# Designing an antibody Fv against an OmpR/PhoB-type domain

The target is an OmpR/PhoB-type domain-containing protein from Nitrobacteraceae.

Target sequence: MTELSKQELVVKVAALTATIEDMRRSMVLAASLPAGWRLTPKERDLFLALISNETVTKPMAMVILYGANQDGRETHSVDVFISRIRRKTEDHSVTIETINRTGYRLVDRLVWAKTLKLDTCVAH

Starting heavy (HC) and light (LC) chains, each numbered sequentially: VH: EVKLQESGGGLVQPGGSLKLSCATSGFDLLYHHMYWVRQTPEKRLEWVAYIKPDSSTKYYPDTVKGRFTISRDNAKNTLYLQMSRLKSEDTAMYYCARSASYRIAAYWGQGTTVTVSS VL: DIVLTQSPSSLSASLGDTITITCHASQNINDDLSWYQQKPGNIPKLLIYKASNLKTGVPSRFSGSGSGTGFTLTISSLQPEDIATYYCQQYSGYTATFGGGTKLEIK

Computed backbone of the complex, before any changes:
Amino acid sequence: MTELSKQELVVKVAALTATIEDMRRSMVLAASLPAGWRLTPKERDLFLALISNETVTKPMAMVILYGANQDGRETHSVDVFISRIRRKTEDHSVTIETINRTGYRLVDRLVWAKTLKLDTCVAH
Amino acid sequence: EVKLQESGGGLVQPGGSLKLSCATSGFDLLYHHMYWVRQTPEKRLEWVAYIKPDSSTKYYPDTVKGRFTISRDNAKNTLYLQMSRLKSEDTAMYYCARSASYRIAAYWGQGTTVTVSS
Amino acid sequence: DIVLTQSPSSLSASLGDTITITCHASQNINDDLSWYQQKPGNIPKLLIYKASNLKTGVPSRFSGSGSGTGFTLTISSLQPEDIATYYCQQYSGYTATFGGGTKLEIK
């Protein structure tokens, strides 16, 4: 069985959606992000997910960016948003690693969470 | 404007100690990895210390490990390098540097000279 | 430790020339390599990071390439202000090392 059943997929989508709603509430607290980064709302959402989770998988990122309705968008869209964040934070100590075939992670995630006063949003 | 200013260099005898300071402004030190890099009289560049924003991790090359200690006071926007048991080969211009993404040394101070000589 | 070997150690070229400087790493460092320019009497200045990304404000006649163990800095259309010593730096992991430098002179 290499494919998820419809019921398994529904459960997984619901779990991811609930996780993302928790992350979005935490984003109200993200007012501490440096203004000089000039992240767009979607880029900010994705960066906060990188703070909140040890790894942000591409499916998780797609839900963050587009919700449950992705309208045929491919996971390559995630790569574009990550590239934009990397570019805008180029002169800061922000390092986002690509985890091959999985997703992305923020280097020194817990340090960033504490420094930005977001440590109540961090999954351990 | 990012500014880094080192101080505390000078002439010291072999076996002596010095503490270097780096005053920073134009950015919030809290967000940045910091380095000390030295340039020898032969113009070779050598990394000598690295510290994470919260001081949780510090790294040194073997040439200075056990003799040099990097520290930071984020509230005072100041980076430090405590140097002990100095040797003539420690003679160099010492720079503090602020990282950018990927832990590259993107911003450098003007340096302070340390001369170890009898 | 990761050793970076730059070549040549010095180079003399004419205005308008295109030159290349190489940096060889003793082990795979992916693309975690930067190039610095140090003009006489000045502090080092970052030119290129992650092997090929041009730092904002650096002239487009500078370019970098390579990955793994072999890296190249190319300077096209040499200008008088390019007189400097050039260094590569690796930052694979939290340790950093520098190449020995390449002194560029213009005839």

All structures and effects on binding described here come from computation, and none has been measured.

## Step 1

HC Ala100, in CDR-H3, rests against the target's Asp91. What does HC Ala100→Ile do?

Predicted affinity is higher, and this design becomes the current lead. Isoleucine reaches the target's Glu90 as well as Asp91, probably covering more of that loop. Asp91 also trades its salt bridge with LC Lys55 for one with HC Arg98.

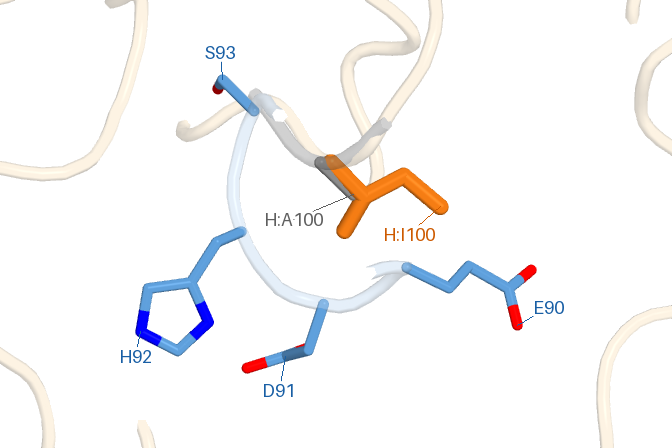
HC Ala100→Ile near target residues Glu90 to Ser93, with the old side chain gray, the new one orange and the target blue. These views use one predicted model apiece and draw its polar contacts as dashes; some don't hold up in repeat predictions, and the text doesn't count them.

## Step 2

HC Lys52, in CDR-H2, forms a salt bridge with the target's Asp108. How does HC Lys52→Leu fare?

The modelled interface improves, so the swap is kept. Leucine still touches Asp108 and adds the target's Val111, suggesting that nonpolar packing is worth more here than the charge pair. HC His32 also gains a hydrogen bond to the target's Asp91 backbone.

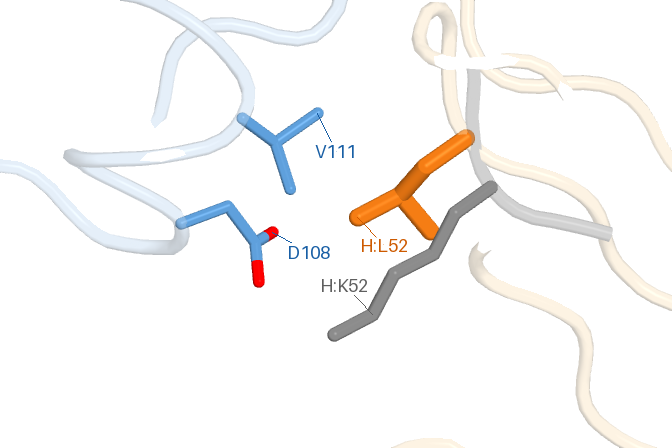
HC Lys52→Leu beside the target's Asp108 and Val111.

## Step 3

HC Ser101 and HC Tyr102 hydrogen-bond through their backbones to the target's Glu90 and Thr95, respectively, while LC Tyr94 bonds to its Asp108. What follows from HC Ser101→Gln, HC Tyr102→Thr and LC Tyr94→Arg together?

They are predicted to diminish binding sharply, and the current lead stands. No reliable binding arrangement emerges. Altering three hydrogen-bonding positions may be too disruptive, though no single swap can be blamed.

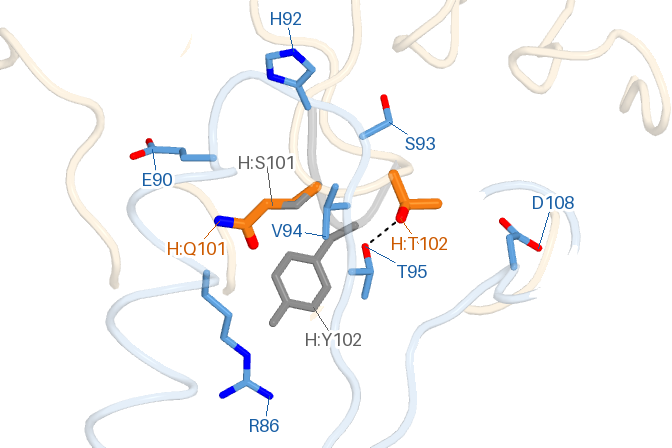
HC Ser101→Gln and HC Tyr102→Thr, with target residues including Glu90 and Thr95.

## Step 4

HC Asp54 touches the target's Val111, HC Tyr102 lies against its Thr95, and HC Tyr107 hydrogen-bonds to its Asp91. What is the effect of combining HC Asp54→Glu, HC Tyr102→Trp and HC Tyr107→Met?

The set is expected to hurt and is dropped. Glutamate leaves Val111 for a salt bridge with the target's Lys114, and tryptophan extends over its Ile96 and Glu97. However, Asp91 loses hydrogen bonds from HC positions 107 and 32, plus the HC Arg98 salt bridge. Those losses may outweigh the gains.

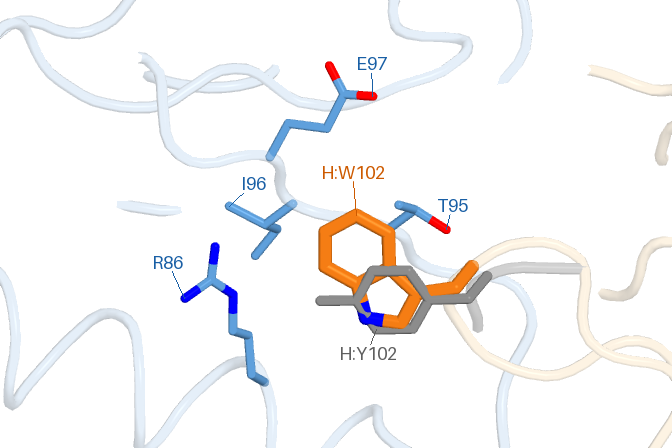
HC Tyr102→Trp near the target's Thr95, Ile96 and Glu97.

## Step 5

HC Ser99 hydrogen-bonds through its backbone to the target's Ser93. Does HC Ser99→Val matter?

Predicted affinity is essentially unchanged, so serine stays. Valine keeps the bond, which needs no particular side chain. Nearby, HC Ser101 gains a backbone bond to the target's His92 while HC His32 loses its bond to the target's Asp91, perhaps an even trade.

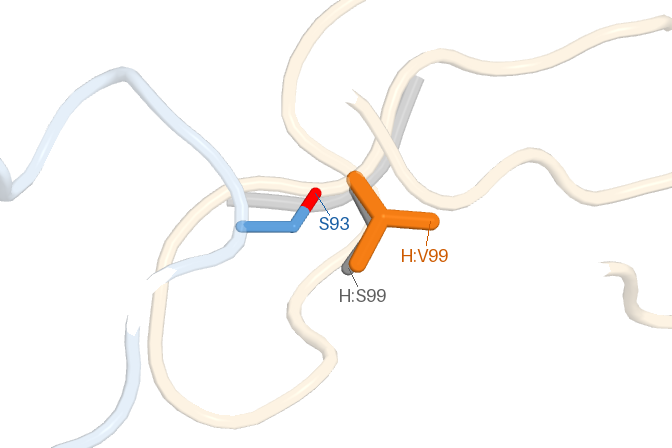
HC Ser99→Val beside the target's Ser93.

## Step 6

HC Ile100 contacts the target's Glu90 and Asp91. What happens with its isomer, in HC Ile100→Leu?

The modelled interface deteriorates, and isoleucine is retained. Leucine touches only Asp91. Since the two are equal in size, branching close to the backbone probably fits this loop better.

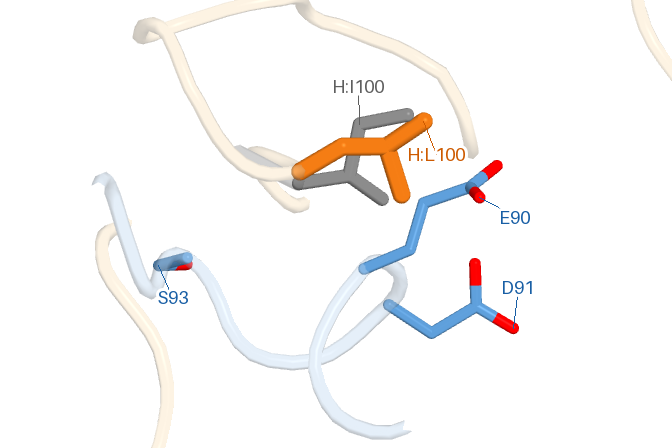
HC Ile100→Leu with the target's Glu90, Asp91 and Ser93.

## Step 7

HC Asp54 sits against the target's Val111, in a helix. How does HC Asp54→Phe play out?

The swap is expected to reduce affinity greatly and is discarded. The model cannot place the antibody with confidence, so contacts offer no explanation. The ring may be too bulky, or this position may need a polar group.

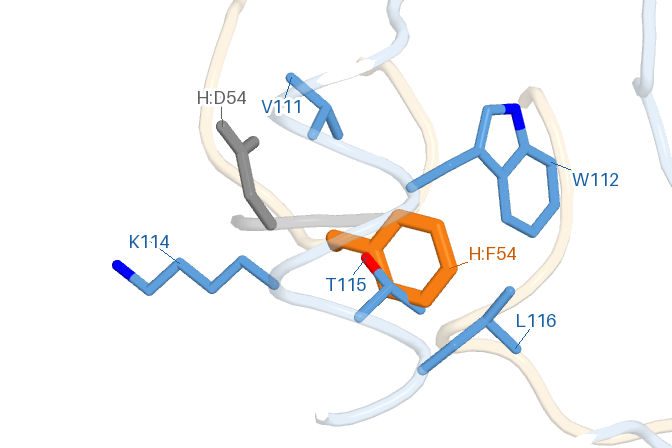
HC Asp54→Phe laid onto the earlier design's pose, near the target's Val111, Lys114 and Thr115.

## Step 8

HC Leu30 touches the target's Thr115, HC Arg98 holds its Asp91 by a salt bridge and a hydrogen bond, and HC Ile100 lies against its Glu90 and Asp91. What comes of HC Leu30→Arg, HC Arg98→Lys and HC Ile100→Phe?

Predicted affinity is far lower, leaving the current lead in place. The complex has no dependable geometry. Lysine might not reproduce arginine's bonding, and phenylalanine might crowd the loop, but the three effects cannot be separated.

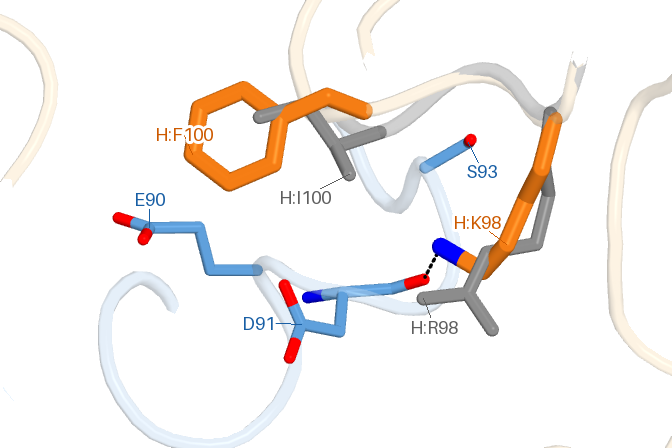
HC Ile100→Phe and HC Arg98→Lys near the target's Glu90, Asp91 and Ser93.

## Step 9

HC Leu52 contacts the target's Asp108 and Val111, HC Ile100 contacts its Glu90 and Asp91, and LC Ser92 has no lasting partner. Where do HC Leu52→Lys, HC Ile100→Pro and LC Ser92→Tyr take the design?

The trio is expected to hurt badly and is set aside. How the partners meet becomes uncertain. Lysine undoes the gain of step 2, but it allowed a well-defined complex earlier, so the other swaps probably contribute. Proline, for instance, could distort CDR-H3.

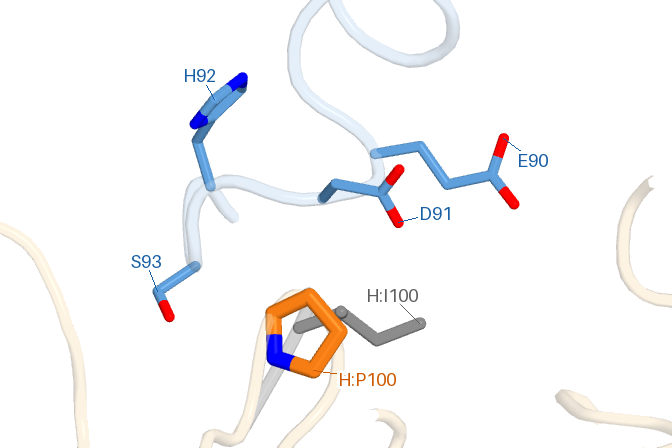
HC Ile100→Pro alongside target residues Glu90 to Ser93.

## Step 10

HC His32, in CDR-H1, bonds to the target's Asp91 backbone and leans on its His92. What does HC His32→Asn change?

Predicted binding holds about level, and histidine remains. Asparagine only grazes the loop, and the HC Arg98 salt bridge gives way to simple packing. The contacts do not explain why these losses cost so little.

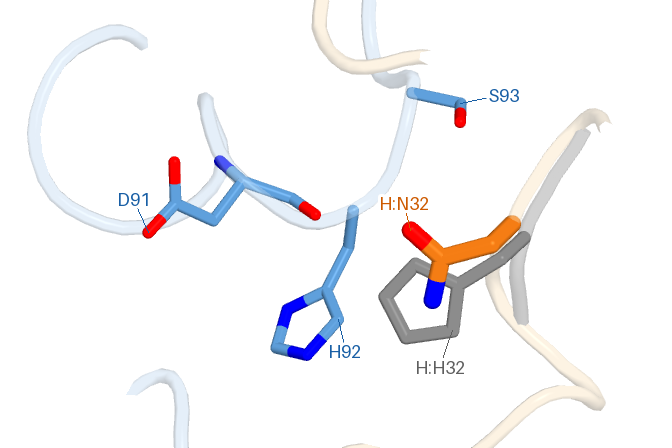
HC His32→Asn near the target's Asp91, His92 and Ser93.

## Step 11

HC Pro53 touches the target's Thr115, while LC Asp32 and LC Lys55 make no persistent contact. What results from HC Pro53→Thr, LC Asp32→Tyr and LC Lys55→His?

Together they are predicted to boost binding, and all three enter the current lead. Threonine hydrogen-bonds to Thr115, which proline's side chain cannot do, and also meets the target's Trp112. Tyrosine bonds to the target's Glu97, where aspartate would offer a like charge. LC His55 makes no steady contact. HC His33 gains a bond to the target's Asp108 and packing against Trp112. The new bonds plausibly help, although no swap is tested alone.

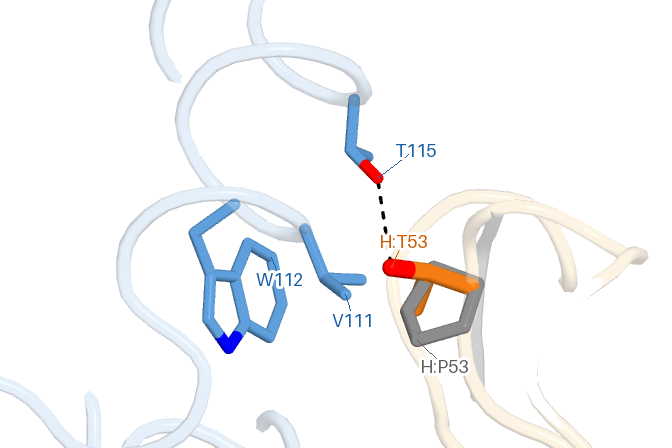
HC Pro53→Thr beside the target's Val111, Trp112 and Thr115.

## Step 12

In the current lead, HC Ser99 still bonds through its backbone to the target's Ser93. How does HC Ser99→Val behave in this setting?

The modelled interface is about as good as before, and the swap is not adopted. The bond persists, and HC Tyr31 adds a backbone bond to Ser93. Again, the main chain seems to do the work at HC position 99.

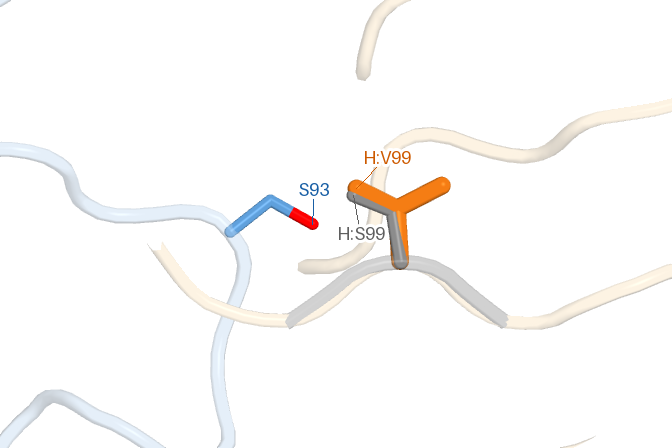
HC Ser99→Val next to the target's Ser93.

## Step 13

HC His32 engages the target's Asp91 and His92, HC Ser56 brushes its Lys114, and HC Ser99 bonds to its Ser93. What do HC His32→Asn, HC Ser56→Asp and HC Ser99→Val do jointly?

They are expected to make little difference, so the current lead is unchanged. Asparagine and valine preserve the old contacts, and aspartate forms a salt bridge with Lys114. A few backbone bonds appear, but HC His33 and HC Leu52 lose packing on the target's Trp112 and Asp108, respectively. Gains and losses may cancel.

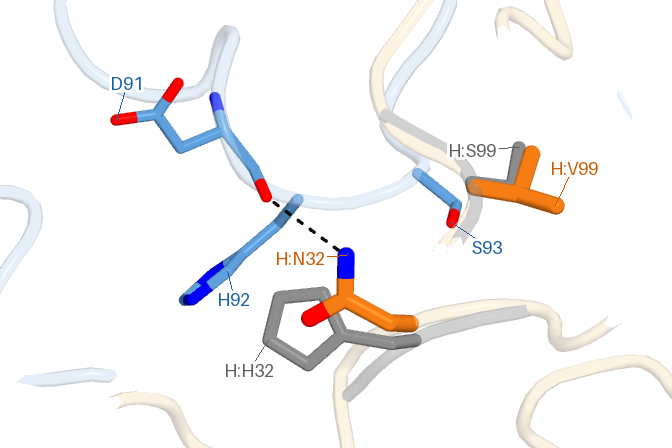
HC His32→Asn and HC Ser99→Val with the target's Asp91, His92 and Ser93.

## Step 14

HC Leu52 lies against the target's Asp108 and Val111, HC Arg98 pairs with its Asp91, and HC Arg103 skims its Thr95 and Val107. What about HC Leu52→Ile, HC Arg98→Phe and HC Arg103→Lys?

The modelled interface deteriorates severely, and none is kept. No trustworthy complex is found. Phenylalanine cannot form the Asp91 salt bridge, making it a suspect, but the other swaps may share responsibility.

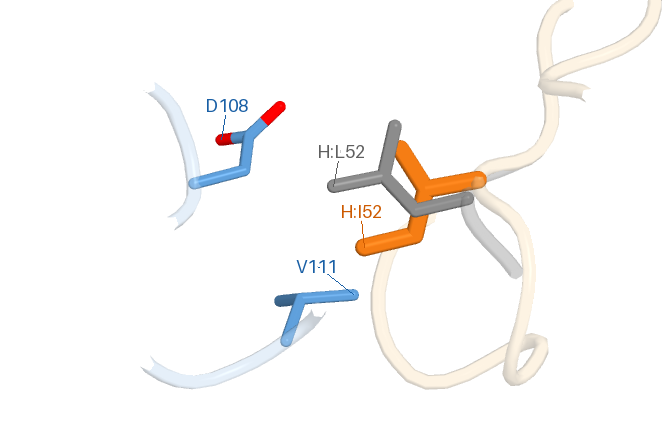
HC Leu52→Ile near the target's Asp108 and Val111.

## What this target wants

The best design comes from step 11 and carries HC Lys52→Leu, HC Pro53→Thr, HC Ala100→Ile, LC Asp32→Tyr and LC Lys55→His. Its interface is confidently modelled, and its predicted affinity is far higher than at the start.

Final sequences: VH: EVKLQESGGGLVQPGGSLKLSCATSGFDLLYHHMYWVRQTPEKRLEWVAYILTDSSTKYYPDTVKGRFTISRDNAKNTLYLQMSRLKSEDTAMYYCARSISYRIAAYWGQGTTVTVSS VL: DIVLTQSPSSLSASLGDTITITCHASQNINDYLSWYQQKPGNIPKLLIYKASNLHTGVPSRFSGSGSGTGFTLTISSLQPEDIATYYCQQYSGYTATFGGGTKLEIK

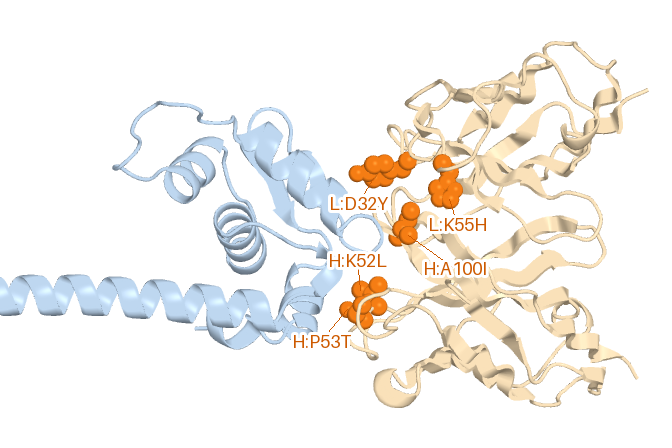
The final complex, with the target pale blue, the binder pale orange and side chains that differ from the start as orange spheres.

Along target residues Glu90 to Thr95, the predictions favor backbone hydrogen bonds from HC His33, HC Ser99, HC Ser101 and HC Tyr102, with HC Arg98 and HC Tyr107 bonding to the target's Asp91. HC position 100 does best with the β-branched isoleucine. HC position 99 tolerates valine, and HC position 32 tolerates asparagine.

From the target's Asp108 to Leu116, they favor nonpolar packing by HC Tyr31 and HC Leu52, with HC His33 and LC Tyr94 bonding to Asp108. Hydroxyls at HC position 53 and LC position 32, reaching the target's Thr115 and Glu97, are favored as part of a group.

The predictions argue against phenylalanine at HC position 54, leucine at HC position 100, and combinations that replace HC Arg98 or HC Tyr102. Neither design that adds a salt bridge to the target's Lys114 shows a predicted gain.